Scientist: What surface does this nanobody cover on its target, a RelE/ParE family toxin from a type II toxin-antitoxin system of Actinomycetes?

The toxin: MSYQVEFTSAAAKQIRKLQRPVRERLLDAIEDLQDDPRPHGARKLVGEAIAWRIRVGDYRVIYEVVDESLVVTVIRAAHRREVYR

The starting nanobody: QLQLVESGGGLVQAGGSLRLSCTASGSTYGMGWFRQGPGKEREFVAYIIWDGDRTYYADSVKGRFTISRDNAKNTLYLQMNSLKSEDTAVYYCAANDDDYDDGKEVWGKGTRVTVSS

Computed backbone of the complex, before any changes:
Amino acid sequence: MSYQVEFTSAAAKQIRKLQRPVRERLLDAIEDLQDDPRPHGARKLVGEAIAWRIRVGDYRVIYEVVDESLVVTVIRAAHRREVYR
Amino acid sequence: QLQLVESGGGLVQAGGSLRLSCTASGSTYGMGWFRQGPGKEREFVAYIIWDGDRTYYADSVKGRFTISRDNAKNTLYLQMNSLKSEDTAVYYCAANDDDYDDGKEVWGKGTRVTVSS
Repeated sequence: MSYQVEFTSAAAKQIRKLQRPVRERLLDAIEDLQDDPRPHGARKLVGEAIAWRIRVGDYRVIYEVVDESLVVTVIRAAHRREVYR
Repeated sequence: QLQLVESGGGLVQAGGSLRLSCTASGSTYGMGWFRQGPGKEREFVAYIIWDGDRTYYADSVKGRFTISRDNAKNTLYLQMNSLKSEDTAVYYCAANDDDYDDGKEVWGKGTRVTVSS
């Protein structure tokens, strides 16, 4: 049983702009969500929001999980410092 | 030390509208609105991912409330239309602080909304 990974246009653009070694590391972590969309260390965003976050070094990946359709949608993938901007 | 300051609460008649504001002092992954009615547990209202890529609403407010964000002012809004007496509550702004490990929740002090019949 495996989840399908989708990317929003914003997330795809963000990932495309990353340097190759970083991009590969993030995509590897995102691929792992296919088998376990809520890994150890994943955090649910505030309250009862349905969005999740994982950390990959100084980068953050924010995604949704829809168990009914087995879909993980990556919403944001960015360096934590870039969020200040 | 992310700080959130709400405003815009008040008294409004059923069927009316009100807009709440919340100004953040720093970066967040996302921001949202929660509310606590008299004698009730705090409940989710709406949430927006930074830049507006995704919005989420509680079923009880879908179609009536709209969450939005003004990036230039670092301010979150909740437009509340078609208000009902059950919307009476203290409304809290909340955010996930970008600087804390594990996305620690930060909460404002709340703004009171009273909907009269």

Colleague: It covers strands and loops where the toxin's hydrophobic Leu45, Val46, Ile62 and Ile75 lie among arginines and a few glutamates. Numbering is sequential along each chain, with no antibody scheme. The structures and the effect of every swap are computed rather than measured.

Scientist: Take the start as our working design. Before I order D53P, does it hurt binding?

Colleague: Yes, predicted binding suffers. Binder Asp53 only grazes toxin Ala10 and Ile75, yet with proline there is no reliable pose. Proline may distort this CDR2 loop.

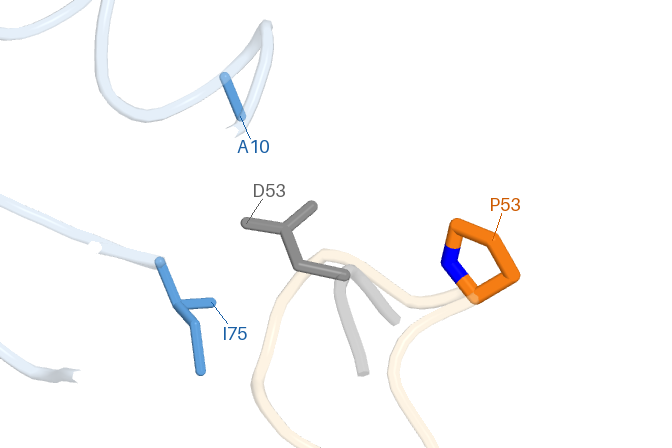
D53P laid onto the earlier pose near toxin Ala10 and Ile75, with the old side chain gray, the new one orange and toxin residues blue. Throughout, dashed lines are the polar contacts of just the one model drawn; the text follows the consensus of the predictions, so the two can differ.

Scientist: Would D102E make a stronger or weaker candidate?

Colleague: Neither; it is predicted to be equivalent. Binder Asp102, in CDR3, forms salt bridges with toxin Arg53 and Arg55. Glutamate trades them for a backbone hydrogen bond to toxin Arg43, so those bridges seem dispensable.

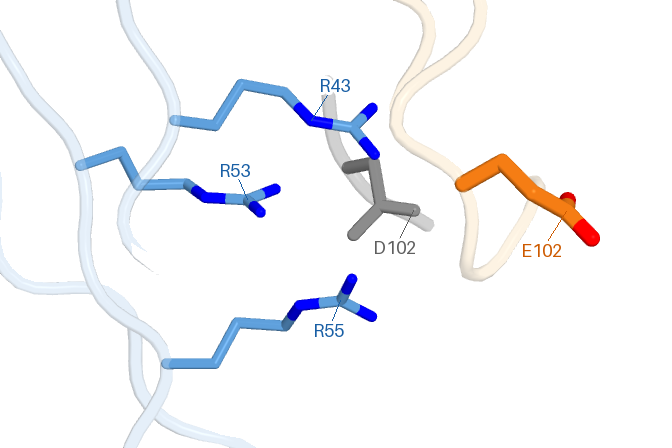
D102E with toxin Arg43, Arg53 and Arg55.

Scientist: Tell me whether D99R gains or loses affinity.

Colleague: Neither; computed affinity is about the same. Binder Asp99's salt bridge to toxin Arg80 goes, and arginine finds no lasting partner. New contacts may compensate, including a bridge from binder Asp98 to toxin Arg60.

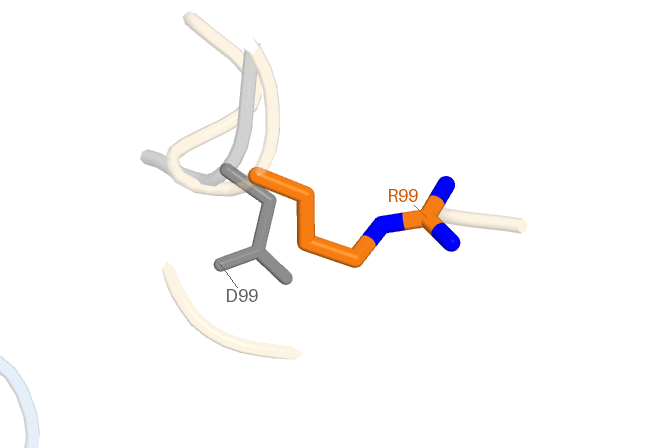
D99R, with the old binder laid onto the new pose.

Scientist: Briefly, how does I49L change binding?

Colleague: It leaves modelled binding much as it is. Binder Ile49 rests against toxin Ile75, and leucine against toxin Ile62 instead. One hydrophobic contact apparently substitutes for another.

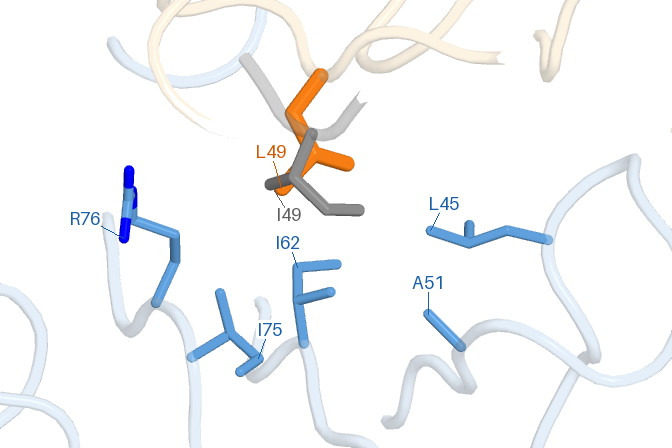
I49L with toxin residues including Ile62 and Ile75.

Scientist: Does Y29P/R54G show enhanced affinity over the working design?

Colleague: No, predicted affinity is diminished. Binder Tyr29, in CDR1, lies against toxin Arg53, Arg60 and Ile62, hydrogen-bonding to Arg60. Binder Arg54 forms a salt bridge with toxin Glu64 and touches Ile75. The variant has no dependable pose, and either swap could be responsible.

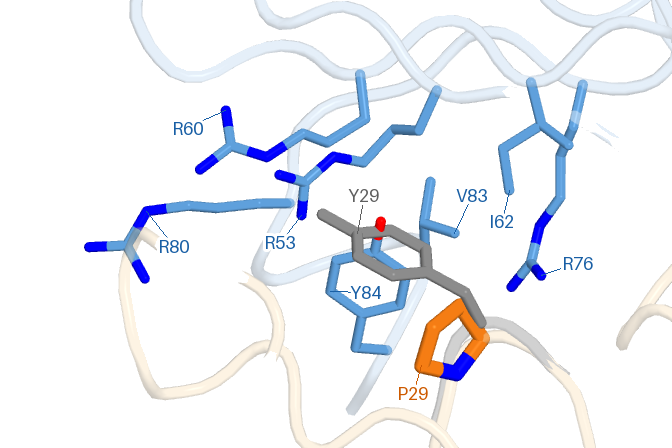
Y29P with toxin residues including Arg53, Arg60 and Ile62.

Scientist: Could R54I/D102Q give a tighter hold?

Colleague: No, a looser hold is expected, with the binder's placement uncertain. Both swaps remove charges that formed salt bridges. Since D102E gives up its bridges harmlessly, I suspect the loss of binder Arg54, though the pair cannot prove it.

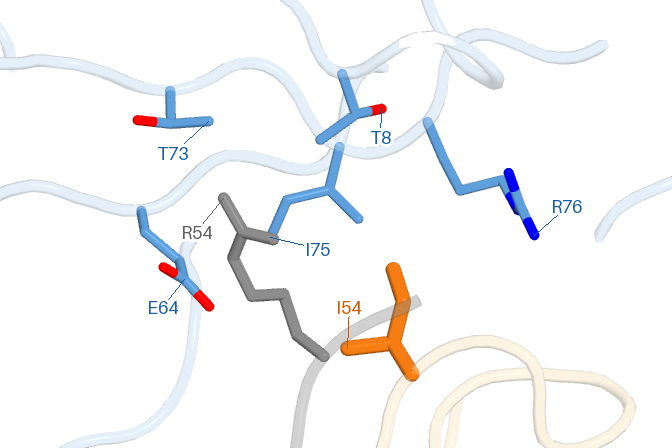
R54I with toxin residues including Glu64 and Ile75.

Scientist: Before T28S goes on the order sheet, does it hurt binding?

Colleague: No, it is essentially neutral in the prediction. Binder Thr28 just brushes toxin Val83, and serine keeps no stable contact, so the missing methyl probably contributes little.

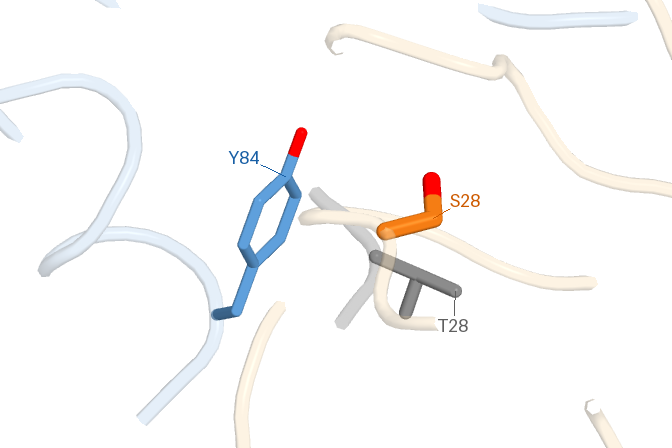
T28S near toxin Tyr84.

Scientist: Is Y47F/R54N a stronger or weaker candidate?

Colleague: Weaker, the prediction suggests, with no trustworthy pose. Binder Tyr47 sits against toxin Leu45 and Val46; phenylalanine keeps its ring but drops the hydroxyl. Asparagine cannot reproduce the salt bridge to toxin Glu64. Binder Arg54 is again a suspect, and again not isolated.

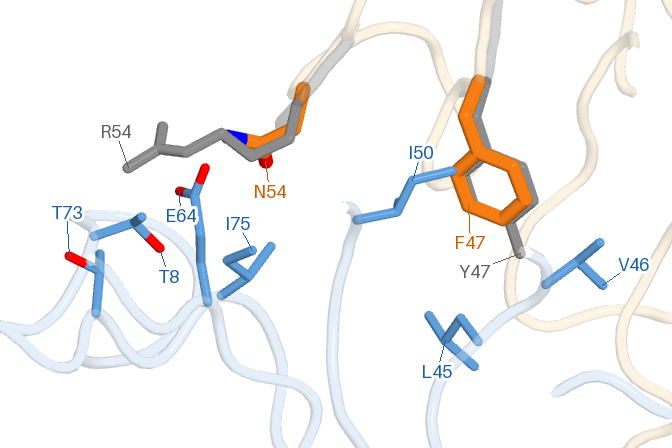
Y47F/R54N with toxin residues including Leu45, Val46 and Glu64.

Scientist: Does W50I gain or lose affinity?

Colleague: It gains predicted affinity and becomes the working design. Binder Trp50 leans on toxin Arg76, whereas isoleucine makes a backbone hydrogen bond to it. Binder Ile49 now reaches that arginine too, and binder Asp99 pairs with toxin Arg81, though binder Asn96 loses its contacts with toxin Leu45 and Val46. The smaller side chain may let CDR2 settle closer.

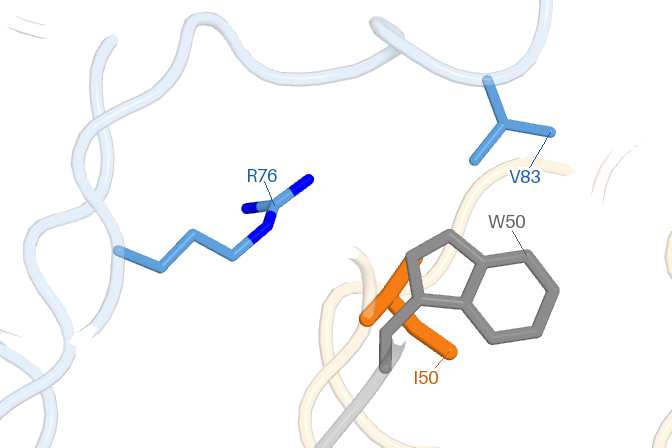
W50I with toxin Arg76 and Val83.

Scientist: Explain how Y47F/G52F changes binding.

Colleague: It erodes modelled binding severely, leaving no convincing pose. Binder Gly52 lies just within reach of toxin Ile75, where a phenyl ring may not fit. The hydroxyl lost from binder Tyr47 could also matter.

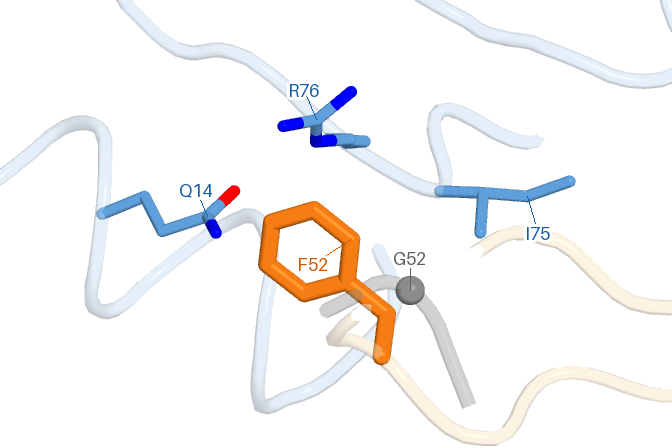
G52F with toxin Gln14, Ile75 and Arg76.

Scientist: Does E105F enhance affinity over the working design?

Colleague: Yes, computed affinity is enhanced, and the swap is kept. Binder Glu105 lies against toxin Val46, while phenylalanine only skims Leu45 and Val46, so direct contact explains little. Binder Phe44 replaces Phe34 against that valine, and binder Tyr29 and Asp98 gain contacts with toxin Arg60. Removing a charge beside a hydrophobic patch may be what helps.

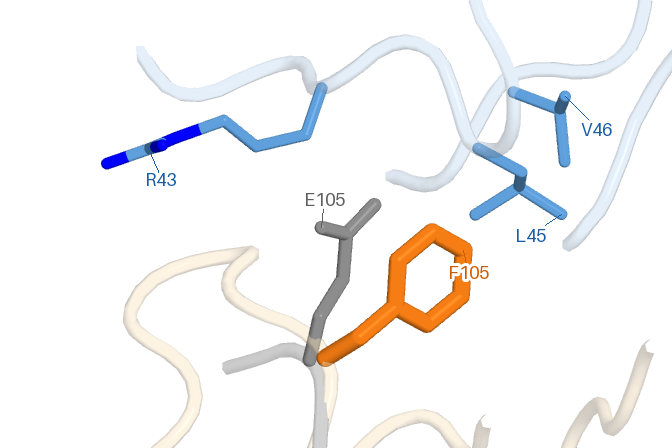
E105F with toxin Arg43, Leu45 and Val46.

Scientist: Could I50G/R54F tighten the hold?

Colleague: No, the predicted hold is far looser, and no clear pose emerges. Glycine may slacken the backbone where binder Ile50 bonds to toxin Arg76, and phenylalanine cannot form a salt bridge with toxin Glu64. Their effects cannot be separated.

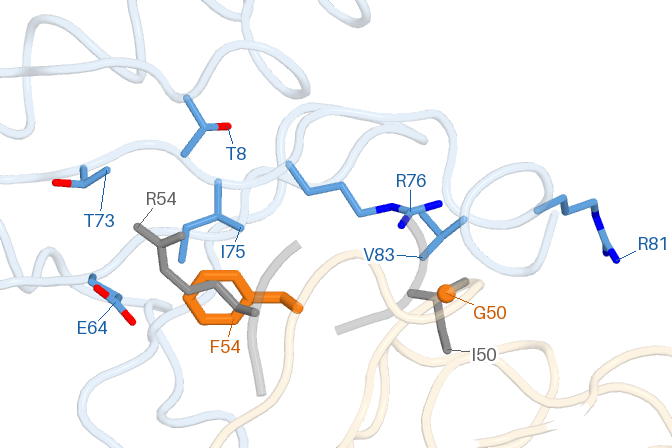
I50G/R54F with toxin residues including Glu64, Ile75 and Arg76.

Scientist: If I order G52I, does binding suffer?

Colleague: Yes, it is predicted to. Isoleucine makes fuller contact with toxin Ile75 than glycine does, but its binder neighbours pay: Ile49 leaves toxin Arg76, Asp51 loses its backbone hydrogen bond to toxin Gln14, and Arg54 loses packing against toxin Glu64. Bulk here seems to displace the loop.

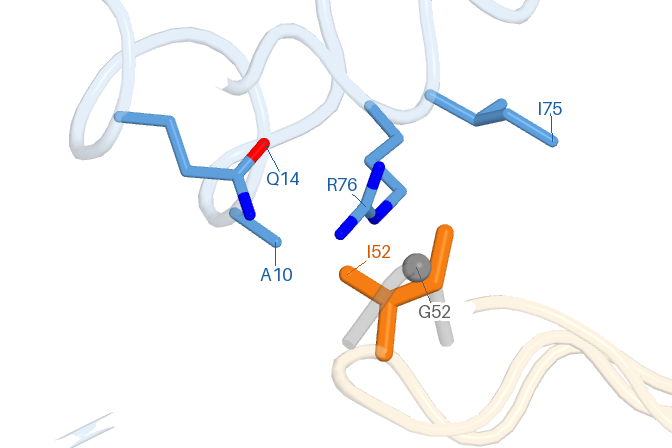
G52I with toxin Ala10, Gln14, Ile75 and Arg76.

Scientist: Would Y29E/G52F be stronger or weaker?

Colleague: Much weaker, by the prediction, with no settled pose. Glutamate removes binder Tyr29's ring from toxin Leu45, Arg53, Arg60 and Ile62. But bulk at binder position 52 already looks costly, so this says little about glutamate itself.

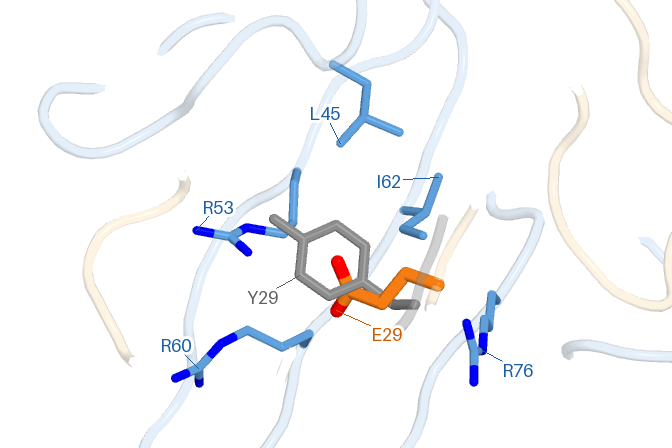
Y29E with toxin Leu45, Arg53, Arg60, Ile62 and Arg76.

Scientist: Tell me whether Y29D/D51G gains or loses affinity.

Colleague: It gains computed affinity, and both swaps join the working design. Binder Asp29 forms salt bridges with toxin Arg53 and Arg76 while still touching Ile62. Binder Gly51 keeps the backbone hydrogen bond to toxin Gln14. Binder Ile50 and Asn71 also reach toxin Tyr84, though binder Ile49 and Asp98 shed some contacts. An acid among arginines is a plausible explanation, but neither swap earns the credit alone.

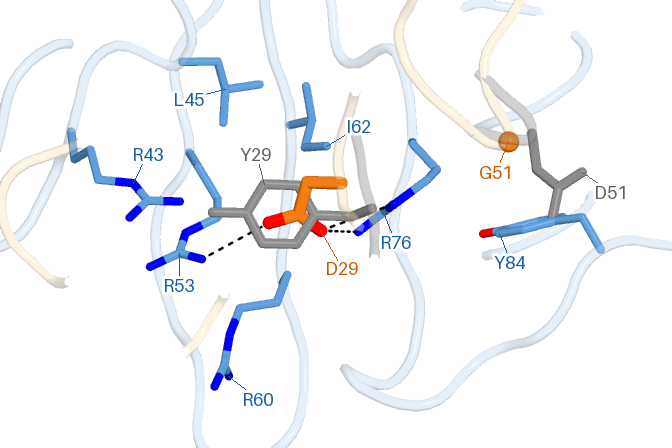
Y29D/D51G with toxin residues including Arg53, Ile62 and Arg76.

Scientist: What does I50M do to binding?

Colleague: It erodes predicted binding. Like isoleucine, methionine makes a backbone hydrogen bond to toxin Arg76 and touches Tyr84, so the contacts don't explain it. Perhaps the stiffer, branched isoleucine steadies the loop.

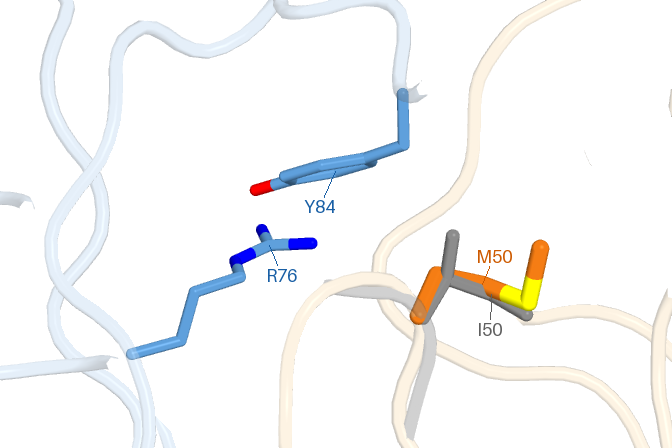
I50M with toxin Arg76 and Tyr84.

Scientist: Does N96I show enhanced affinity over the working design?

Colleague: No, modelled affinity is diminished. Binder Asn96 now hydrogen-bonds to the backbone of toxin Leu45. Isoleucine's side chain cannot, and rests against toxin Arg53 instead. Despite some added packing, salt bridges vanish between binder Asp29 and toxin Arg76, and between binder Asp98 and toxin Arg80. The asparagine may help align this polar network.

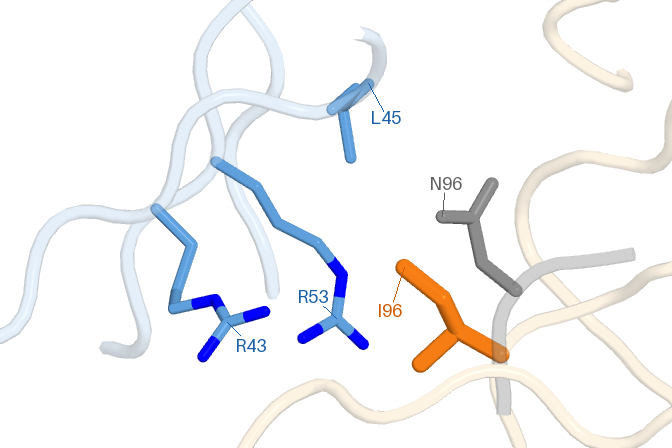
N96I with toxin Arg43, Leu45 and Arg53.

Scientist: Could F105D give the binder a tighter hold?

Colleague: No, a much looser one is expected. Aspartate touches toxin Val46, as binder Phe105 now does, and even adds a salt bridge to toxin Arg43. But binder Phe44 leaves that valine, and binder Asn96 loses its bond to toxin Leu45. As with the original glutamate, an acid seems ill suited to this patch.

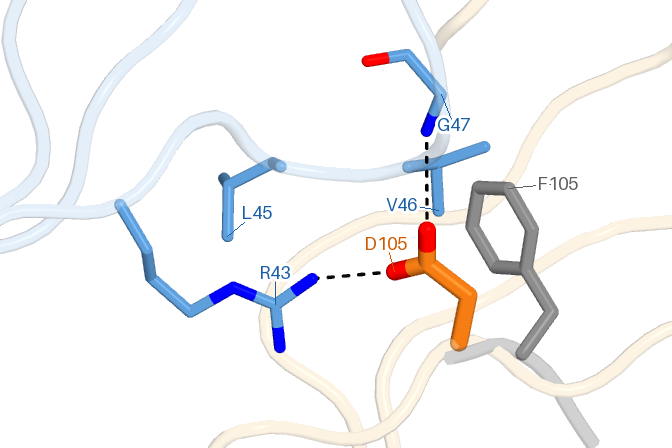
F105D with toxin Arg43, Leu45, Val46 and Gly47.

Scientist: Before I put Y47W on the order sheet, does it hurt binding?

Colleague: Yes, predicted binding suffers badly. Binder Tyr47 covers toxin Leu45 and Val46, whereas tryptophan keeps only the valine. Binder Phe44 also parts from toxin Glu48, and the bonds from binder Asp29 to toxin Arg76 and binder Asn96 to toxin Leu45 break. The larger ring probably shifts the fit.

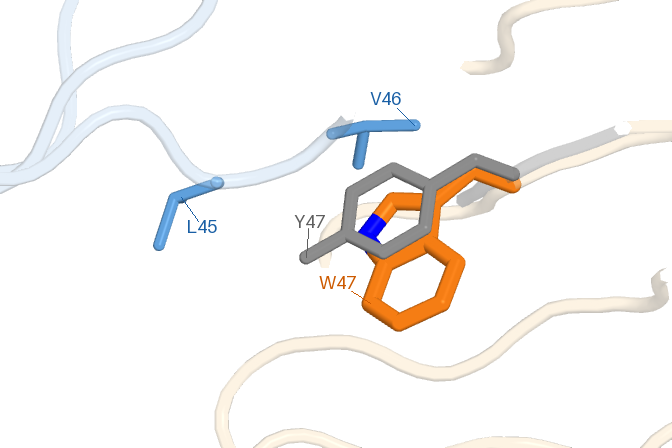
Y47W with toxin Leu45 and Val46.

Scientist: Which design comes out best overall?

Colleague: The one carrying Y29D/W50I/D51G/E105F. It is predicted to bind far better than the start, with a confidently modelled interface.

Its sequence: QLQLVESGGGLVQAGGSLRLSCTASGSTDGMGWFRQGPGKEREFVAYIIIGGDRTYYADSVKGRFTISRDNAKNTLYLQMNSLKSEDTAVYYCAANDDDYDDGKFVWGKGTRVTVSS

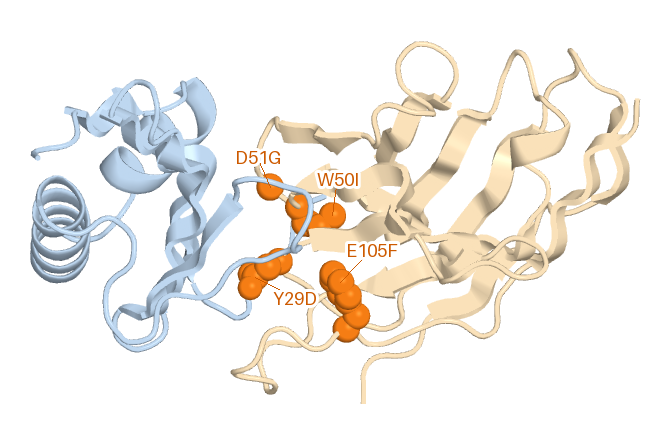
The final complex, with the toxin pale blue, the binder pale orange and side chains that differ from the start as orange spheres.

Scientist: So what does this target want from a binder?

Colleague: The predictions favor acids facing its arginines: binder Asp29, Asp98, Asp99 and Asp101 together engage toxin Arg53, Arg55, Arg60, Arg76 and Arg80. Not every bridge is essential, since the starting binder tolerates swaps at 99 and 102. Around toxin Leu45 and Val46, they favor the binder's aromatic Phe44, Tyr47 and Phe105, with Asn96 supplying a hydrogen bond to the backbone.

In CDR2, they favor an aliphatic side chain at 49, isoleucine over tryptophan or methionine at 50, and glycine at 52, while position 51 makes its bond without a side chain. Binder Arg54 and Tyr56 hold toxin Glu64, and every variant lacking that arginine fares worse, though always alongside another swap.

On the binder, the predictions argue against proline at 53, bulk at 52, tryptophan at 47, isoleucine at 96 and an acid at 105. A new contact, even a salt bridge, can be a poor trade when it costs the contacts around it.